# Shaping a minibinder against an Acaryochloris Hpt domain

The target is an Hpt domain protein from Acaryochloris.

Target sequence: MNSWPSITPISIDRTLLHEYSDGDRNFEQELLHLFVDDTQQHLANLKAAISDQNFDIATREAHHIKGASAHVGAVAMFAIAAEIETLIKQKSTSPSLPLLSQLETAYQDVIGMTEQWDQESTTLS

Starting binder: MTREEKLKIMREAAKKRMLEAGYLEEDNVEDFDESFDDGAEPYPDSVIERFMKNHPRLVKEFLEKQ

The two are predicted to dock like this:
């Protein structure tokens, strides 16, 4: 099939996370939990900054989420946060609102994946 | 190594994997490098040390470039 996917973002590229942890499953779980806990506040900050048209804060928050997402292989959040950051640097707030909603959805998917990984870890102990 | 040097190793590992997998385009590499403020990562020292323990080759490569 030569058609490009319509950017059907996967929540986490498990191969990337596995390579980053060097196959240390407990480390993968720790990285995911740290990402989820850290990102909750930064996502809230981003949403507030966009609403307040505080471009400097919005840029920094999107920037942080983008970088943190790359560390754990949260590739959907990485791509969405990068696009939001680009739009905010151009002071284009209205187009960023649908992307913010997509980012929130992708974040919830990562939470679900993290819970799934917790179950896998528990069955091995 | 300092915390900043260890974080640099972690950032470069993430960048390389994102490039190789096609999630990061060459045109955006400079933007990616700027996406990390020094020390902005939320990692406690235990996480950083565990990454270093899991990647001795990356540590060796970094030290050889010094």
């Amino acid at each position: 099939m030569n058609s490009w996917p319509s950017i059907t973002p996967i929540s986490i590229d498990r191969t990337l996370l596995h390579e980053y942890s060097d196959g240390d499953r407990n480390f993968e779980q720790e990285l995911l939990h740290l990402f989820v806990d850290d990102t909750q506040q930064h996502l809230a900050n981003l949403k507030a900054a966009i609403s307040d048209q505080n471009f400097d804060i919005a840029t920094r928050e999107a920037h942080h989420i983008k970088g943190a997402s790359a560390h754990v292989g949260a590739v959907a959040m990485f791509a969405i946060a990068a696009e939001i950051e680009t739009l905010i640097k151009q002071k284009s707030t209205s187009p960023s609102l649908p992307l913010l909603s997509q980012l929130e959805t992708a974040y919830q998917d990562v939470i679900g994946m993290t819970e799934q990984w917790d179950q896998e870890s528990t069955t091995l102990s | 190594m300092t915390r900043e040097e260890k974080l640099k190793i972690m950032r470069e590992a993430a960048k390389k994997r994102m490039l190789e997998a096609g999630y990061l385009e060459e045109d955006n590499v400079e933007d990616f490098d700027e996406s990390f403020d020094d020390g902005a990562e939320p990692y406690p020292d235990s996480v950083i040390e565990r990454f270093m323990k899991n990647h001795p080759r990356l540590v060796k490569e970094f030290l050889e470039k010094q």

Every structure and binding outcome here comes from computation, and nothing was measured.

## The binder's central helix and its surroundings

Which is predicted to bind more strongly, the Gly39Ala variant or its parent, the best design so far?

Result: The variant, by a wide margin, so it becomes the parent. Gly39, in the binder's helix 2, makes no lasting contact, whereas alanine's methyl group rests against the target's Gly67 and Ala68. Such small residues leave room for a close approach, and the methyl probably fills that space. Alanine also favors a helix more than glycine does.

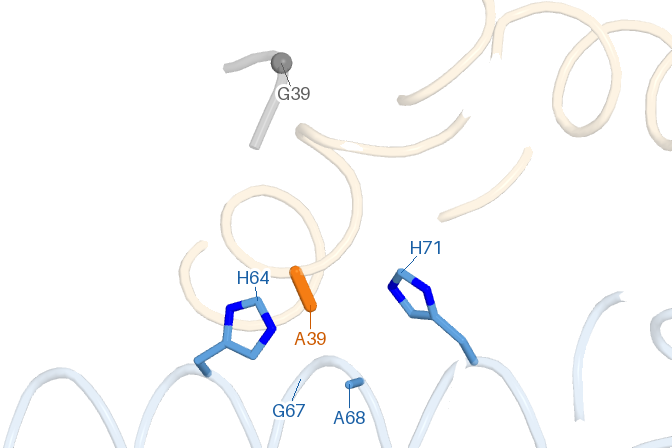
Gly39Ala near target His64, Gly67, Ala68 and His71, with the old binder laid onto the new pose, the old residue gray, the new one orange and the target's residues blue. Throughout, dashed lines are the polar contacts of just the one model drawn; the description keeps to bonds found in a majority of the models.

Does Ala14Gln + Glu34Asp + Ser35Ala improve predicted binding?

Result: Yes, and all three swaps carry forward. In the binder's helix 1, Gln14 keeps alanine's contact with target Tyr20 and adds a hydrogen bond to the backbone of target Ala70. In helix 2, Asp34 hydrogen-bonds to target His63, which the longer glutamate only grazed, while Ala35 preserves serine's contacts with that histidine. The new bonds may explain the gain, but no swap is tested alone.

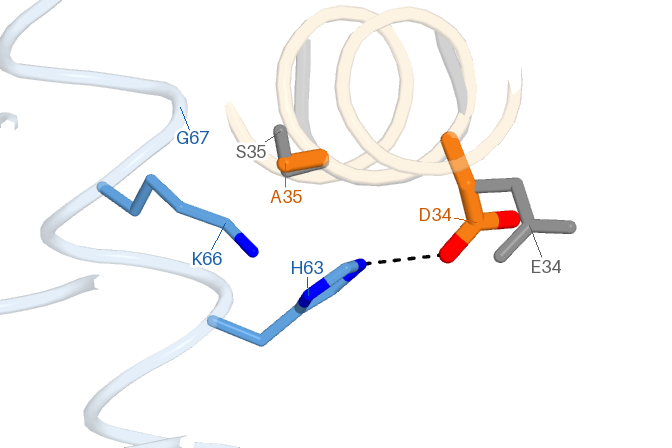
Ser35Ala and Glu34Asp beside target His63, Lys66 and Gly67.

Is Arg17Ala + Ala39Val + Phe51Leu good or bad for predicted binding?

Result: Very bad, and the parent stays. In the binder's helix 1, Ala17 gives up arginine's salt bridge and hydrogen bond with target Glu19. Binder Val39 now reaches target His64 and His71 too, but its branched side chain may crowd the site and suits a helix less well. In helix 3, Leu51 meets target Tyr20 and Phe27, as phenylalanine did. Any of these swaps could contribute.

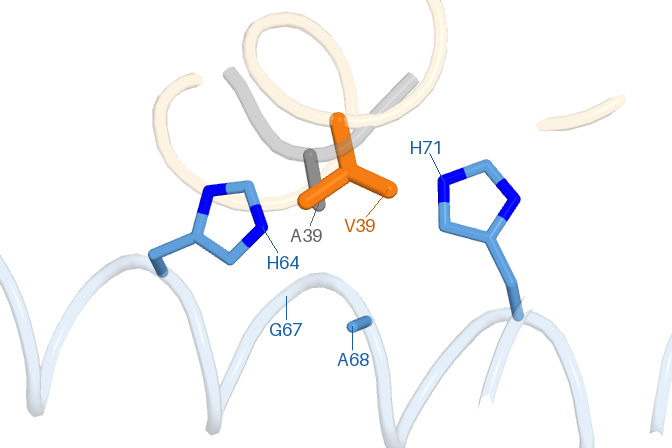
Ala39Val among target His64, Gly67, Ala68 and His71.

## The aromatic side chains

With budget only for variants predicted to improve binding, does Tyr23Lys + Phe36Ile + Tyr43Ala qualify?

Result: It doesn't; predicted binding falls sharply. The binder's loop residue Tyr23 hydrogen-bonds to target Asp13 and lies against Leu16 and Val75, of which lysine retains only Val75. In helix 2, Ile36 keeps target His71 but loses Tyr20. In the next loop, Ala43 reaches neither of tyrosine's partners, target Leu34 and His71. Removing these broad rings together probably leaves too much surface uncovered.

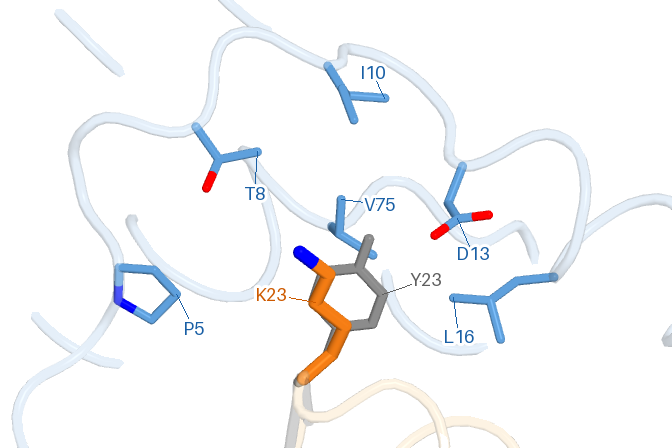
Tyr23Lys near target Asp13, Leu16 and Val75.

How does Phe36Val + Arg50Val rank against the parent?

Result: The parent is predicted to bind more strongly. Binder Val36 still touches target His71, but phenylalanine's contact with Tyr20 and the backbone hydrogen bond to His71 disappear. In the binder's helix 3, Val50 stays against target Phe27 but cannot replace arginine's salt bridges to Asp24 and Glu30. Lost reach, lost charge or both could be responsible.

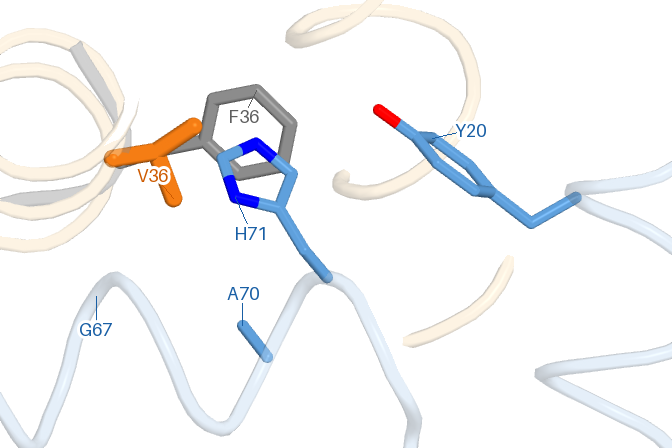
Phe36Val near target Tyr20, Gly67, Ala70 and His71.

Is Tyr23Trp an improvement in predicted binding?

Result: No; it is neither better nor worse, so tyrosine stays. Binder Trp23 keeps the hydrogen bond to target Asp13 and the contact with Val75, though it leaves Leu16. Another large ring with a hydrogen-bond donor apparently serves about as well.

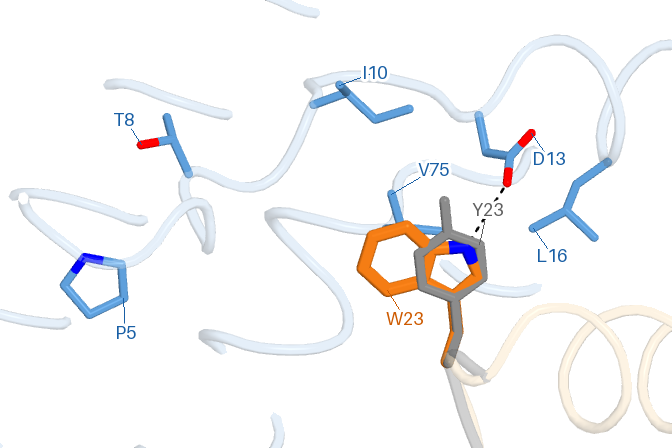
Tyr23Trp near target Asp13, Leu16 and Val75.

Good or bad for predicted binding: Tyr43Phe?

Result: Neither, and the parent is unchanged. Without its hydroxyl, binder residue 43 loses the hydrogen bond to target His71, yet its ring still lies against Leu34 and His71. This suggests that the hydroxyl adds little in this parent.

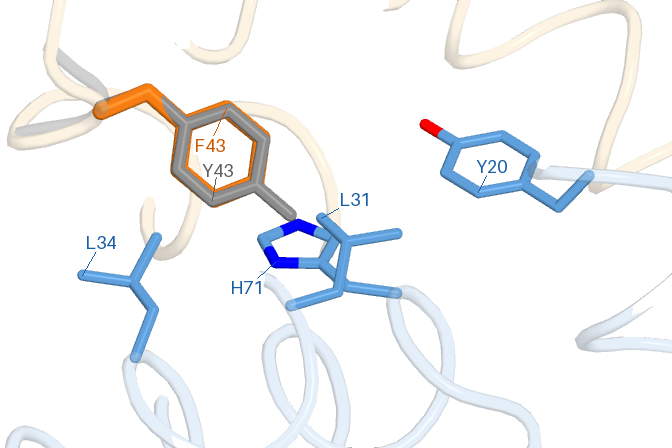
Tyr43Phe among target Tyr20, Leu31, Leu34 and His71.

## Helix 1 and the neighboring helices

If only a predicted gain earns a place, does Arg17Ser + Pro42Val get one?

Result: It does; predicted binding goes up, and this is the new parent. Binder Ser17 replaces arginine's salt bridge to target Glu19 with a hydrogen bond, so a positive charge is evidently not required there. At the end of helix 2, Val42 touches target Asp38, where the parent's proline had no stable partner. Binder Tyr43 also gains a hydrogen bond to target Tyr20. This step cannot divide the credit between the swaps.

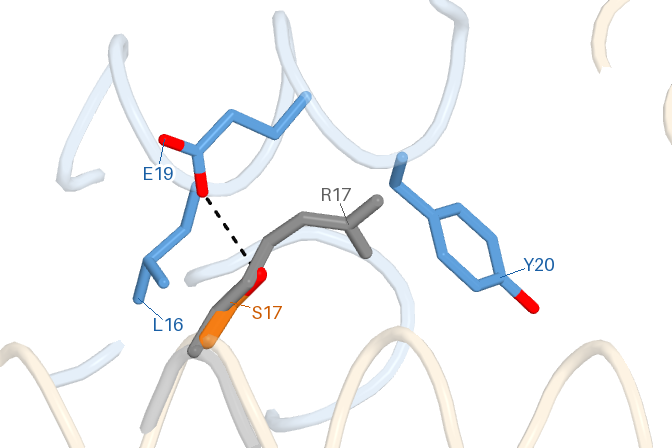
Arg17Ser beside target Leu16, Glu19 and Tyr20.

Which should bind more strongly, Ala21Val + Ala40Leu + Phe51Leu or the parent?

Result: The parent, by a large predicted margin. In the binder's helix 1, Val21 loses alanine's faint contact with target Leu16, while in helix 2, Leu40 presses more fully against target His71. Binder Leu51 again keeps target Tyr20 and Phe27. These contacts hardly explain the drop. Phe51Leu has now appeared in two much weaker variants, which hints that those target rings prefer an aromatic partner, though other swaps accompany it both times.

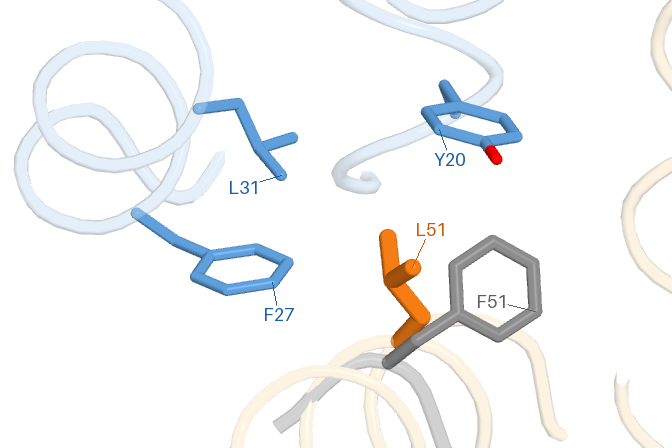
Phe51Leu near target Tyr20, Phe27 and Leu31.

Does Met18Glu represent a predicted improvement?

Result: No, a large regression. From the binder's helix 1, Met18 settles into a nonpolar patch formed by target Leu16, Ala70 and Phe78. Glutamate merely brushes Leu16 and Ala70 and loses Phe78. The loss belongs to this swap alone, probably because a carboxylate is costly to pull out of water and finds no compensating charge here.

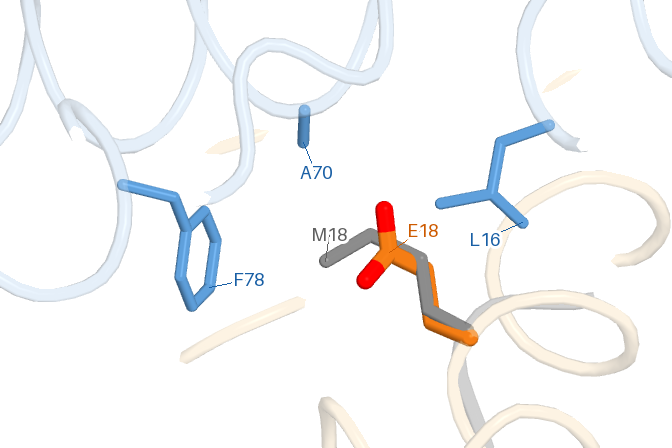
Met18Glu facing target Leu16, Ala70 and Phe78.

## Helix 3 and the loops

Would Val47Thr be good or bad for predicted binding?

Result: Neither, so valine remains. In the binder's helix 3, Val47 lies against target Phe27 and Glu30. Threonine, similar in shape, keeps Phe27, touches Leu34 and hydrogen-bonds to Glu30. That bond may only repay the cost of taking a hydroxyl out of water.

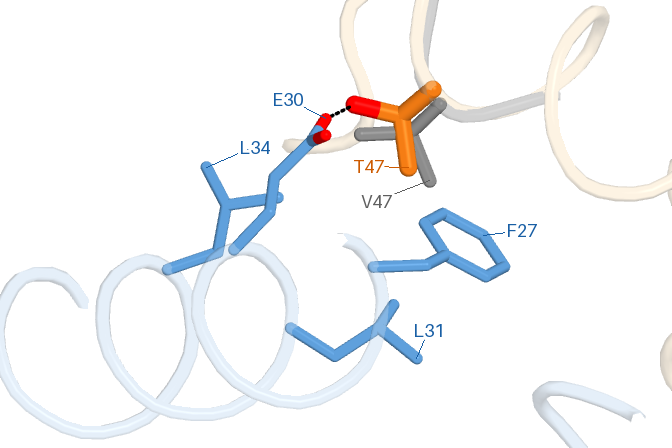
Val47Thr near target Phe27, Glu30, Leu31 and Leu34.

On a budget reserved for predicted improvements, does Met10Leu + Tyr23His make the cut?

Result: It doesn't; modelled binding drops steeply. In the binder's helix 1, Leu10 scarcely reaches target Tyr20, which methionine touched. Binder His23 retains target Asp13 and Val75 but loses Thr8 and Leu16, and binder Met18 slips off target Leu16 and Ala70. Tryptophan also lost Leu16 without a penalty, so histidine's smaller, more polar ring or the swap at position 10 may matter more.

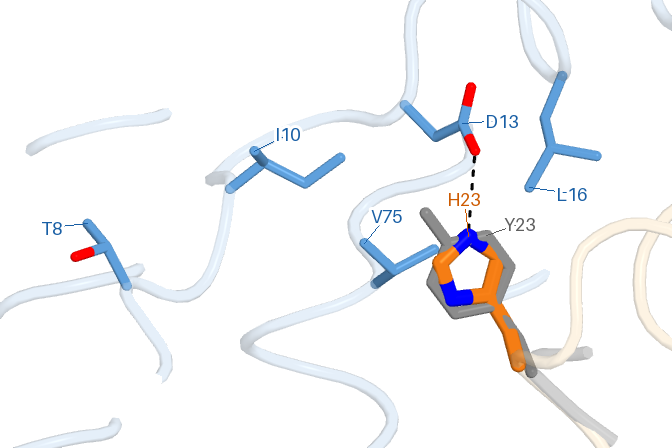
Tyr23His near target Thr8, Asp13, Leu16 and Val75.

Set against the parent, where does Arg50His + His55Ile stand?

Result: The parent is predicted to bind far more strongly. Binder His50, shorter than arginine and mostly uncharged, keeps target Phe27 but loses the salt bridge to Asp24. In the loop after helix 3, Ile55 touches target Tyr20 but gives up histidine's hydrogen bond to its backbone and the contact with Asp22. This acidic edge of the target probably wants polar partners, although the swaps cannot be separated.

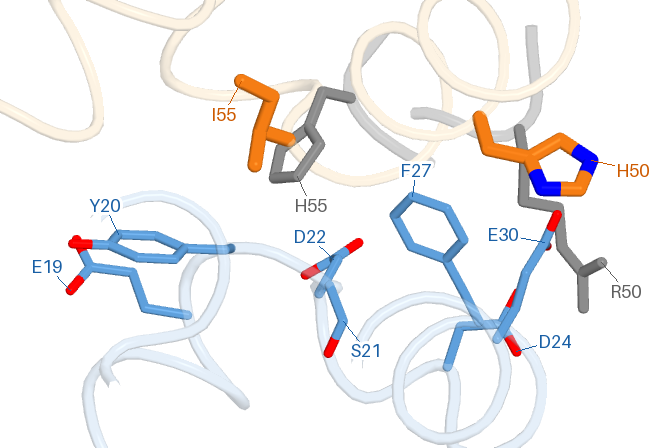
Arg50His and His55Ile near target Tyr20, Asp22, Asp24 and Phe27.

## From helix 2 into helix 3

Is predicted binding improved by Ala35Gly + Ala39Leu + Tyr43Lys?

Result: No, it is much worse. Binder Gly35 keeps the backbone hydrogen bond to target His63 but has no side chain to lay against it. Binder Leu39 trades target Gly67 for His71. Binder Lys43 loses tyrosine's whole network with target Tyr20, Leu31, Leu34 and His71. Given that phenylalanine was tolerated, the missing ring is a plausible cause, but the other swaps may contribute.

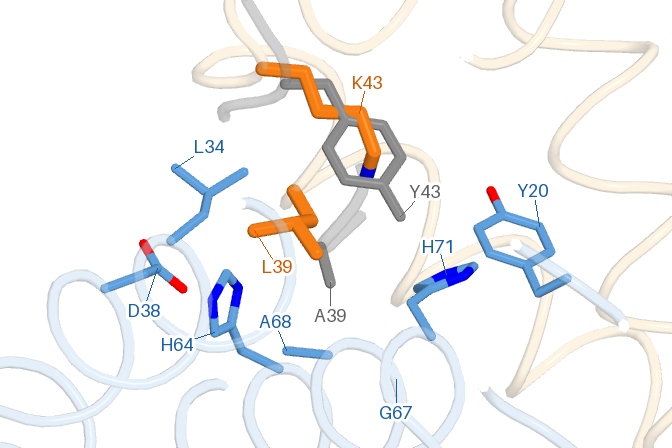
Ala39Leu and Tyr43Lys near target Tyr20, Leu34, Gly67, Ala68 and His71.

Is Ala39Met + Pro44Lys + Arg50Gly expected to be good or bad for binding?

Result: Bad, and the parent holds. Binder Met39 leaves target Gly67 and stretches to Leu34, Phe35 and His71. In the binder's loop, Lys44 loses proline's contact with target Leu34. Binder Gly50 abandons target Asp24 and Phe27 and may loosen helix 3. Whatever methionine's longer reach offers, it does not yield a net gain in this combination.

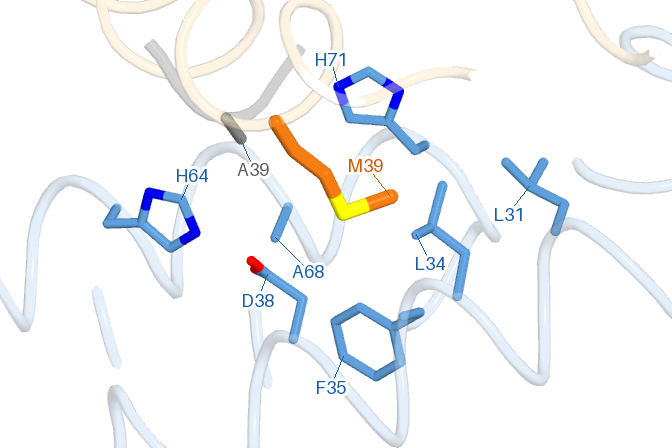
Ala39Met near target Leu34, Phe35, Ala68 and His71.

If the budget covers only predicted gains, does Asp31Asn + Ala35Glu + Phe36Leu qualify?

Result: It doesn't; computed binding falls a long way. All three swaps lie in the binder's helix 2. Asn31 loses aspartate's salt bridge to target Lys66, along with its unfavorable closeness to Glu85. Binder Glu35 takes over both, while binder Asp34 loses its hydrogen bond to target His63. Binder Leu36 keeps target His71 and gains Gly67 but loses Tyr20. The relocated charge, the missing ring or both may be at fault.

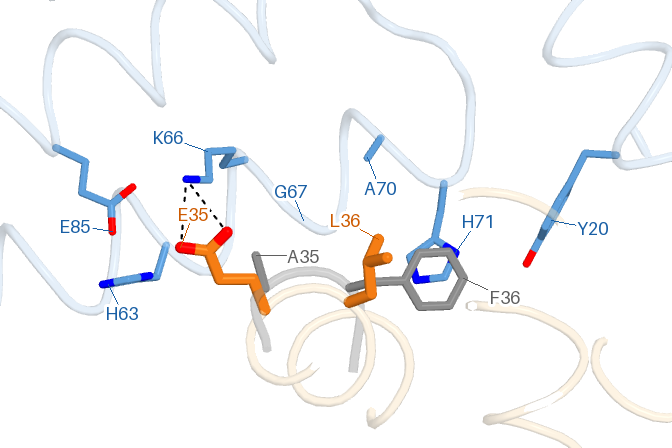
Ala35Glu and Phe36Leu near target Tyr20, His63, Lys66, His71 and Glu85.

Between Val47Arg and the parent, which is predicted to bind more strongly?

Result: The parent. Binder Arg47 forms no salt bridge with nearby target Glu30, and instead lies against Phe27 and Leu31. Binder Gln14 and Phe36 also lose touch with target Tyr20. Since threonine was tolerated, the likely trouble is a long, charged side chain in a mostly nonpolar space that suits a compact one.

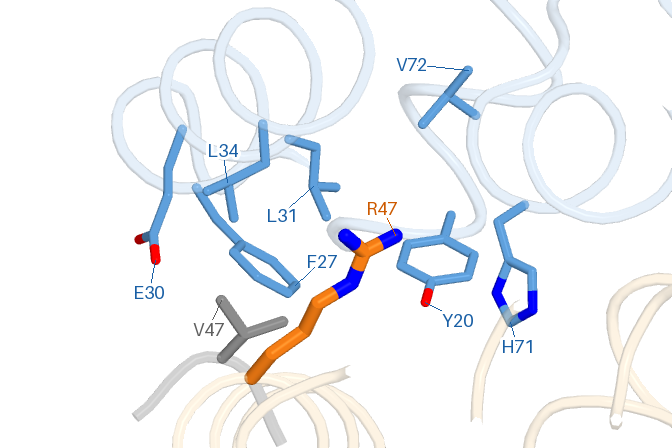
Val47Arg among target Phe27, Glu30, Leu31 and Leu34.

## The whole interface

The best design overall carries Gly39Ala, Ala14Gln + Glu34Asp + Ser35Ala and Arg17Ser + Pro42Val. It is predicted to bind far better than the starting binder, and its interface is modelled with confidence.

Final binder: MTREEKLKIMREAQKKSMLEAGYLEEDNVEDFDDAFDDAAEVYPDSVIERFMKNHPRLVKEFLEKQ

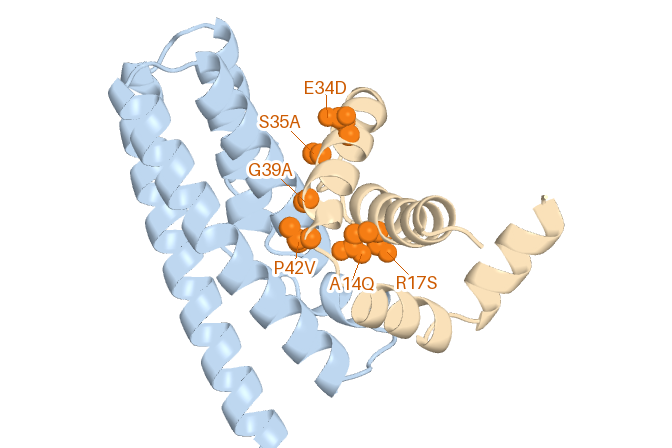
The final complex, with the target pale blue, the binder pale orange and the side chains that differ from the start shown as orange spheres.

What does this target want? The clearest evidence comes from single swaps. The predictions favor alanine over glycine at binder position 39, against target Gly67 and Ala68, and nonpolar methionine over glutamate at 18, against target Leu16, Ala70 and Phe78. At binder position 47, beside target Phe27, they favor a compact valine or threonine over arginine.

They also favor aromatic rings, though the evidence against other side chains comes from combined swaps. Tyrosine or tryptophan suits binder position 23, near target Asp13 and Val75, and tyrosine or phenylalanine suits 43, near target Leu34 and His71. Phenylalanine is preferred at 36 and 51, both against target Tyr20.

For the polar contacts, again judging from combinations, the predictions favor binder Arg50 facing target Asp24, His55 and Gln14 bonding to the target's backbone, Asp34 at target His63 and Ser17 at target Glu19. They argue against putting charge into the nonpolar patches, trimming the rings, enlarging Ala39 or removing Arg50.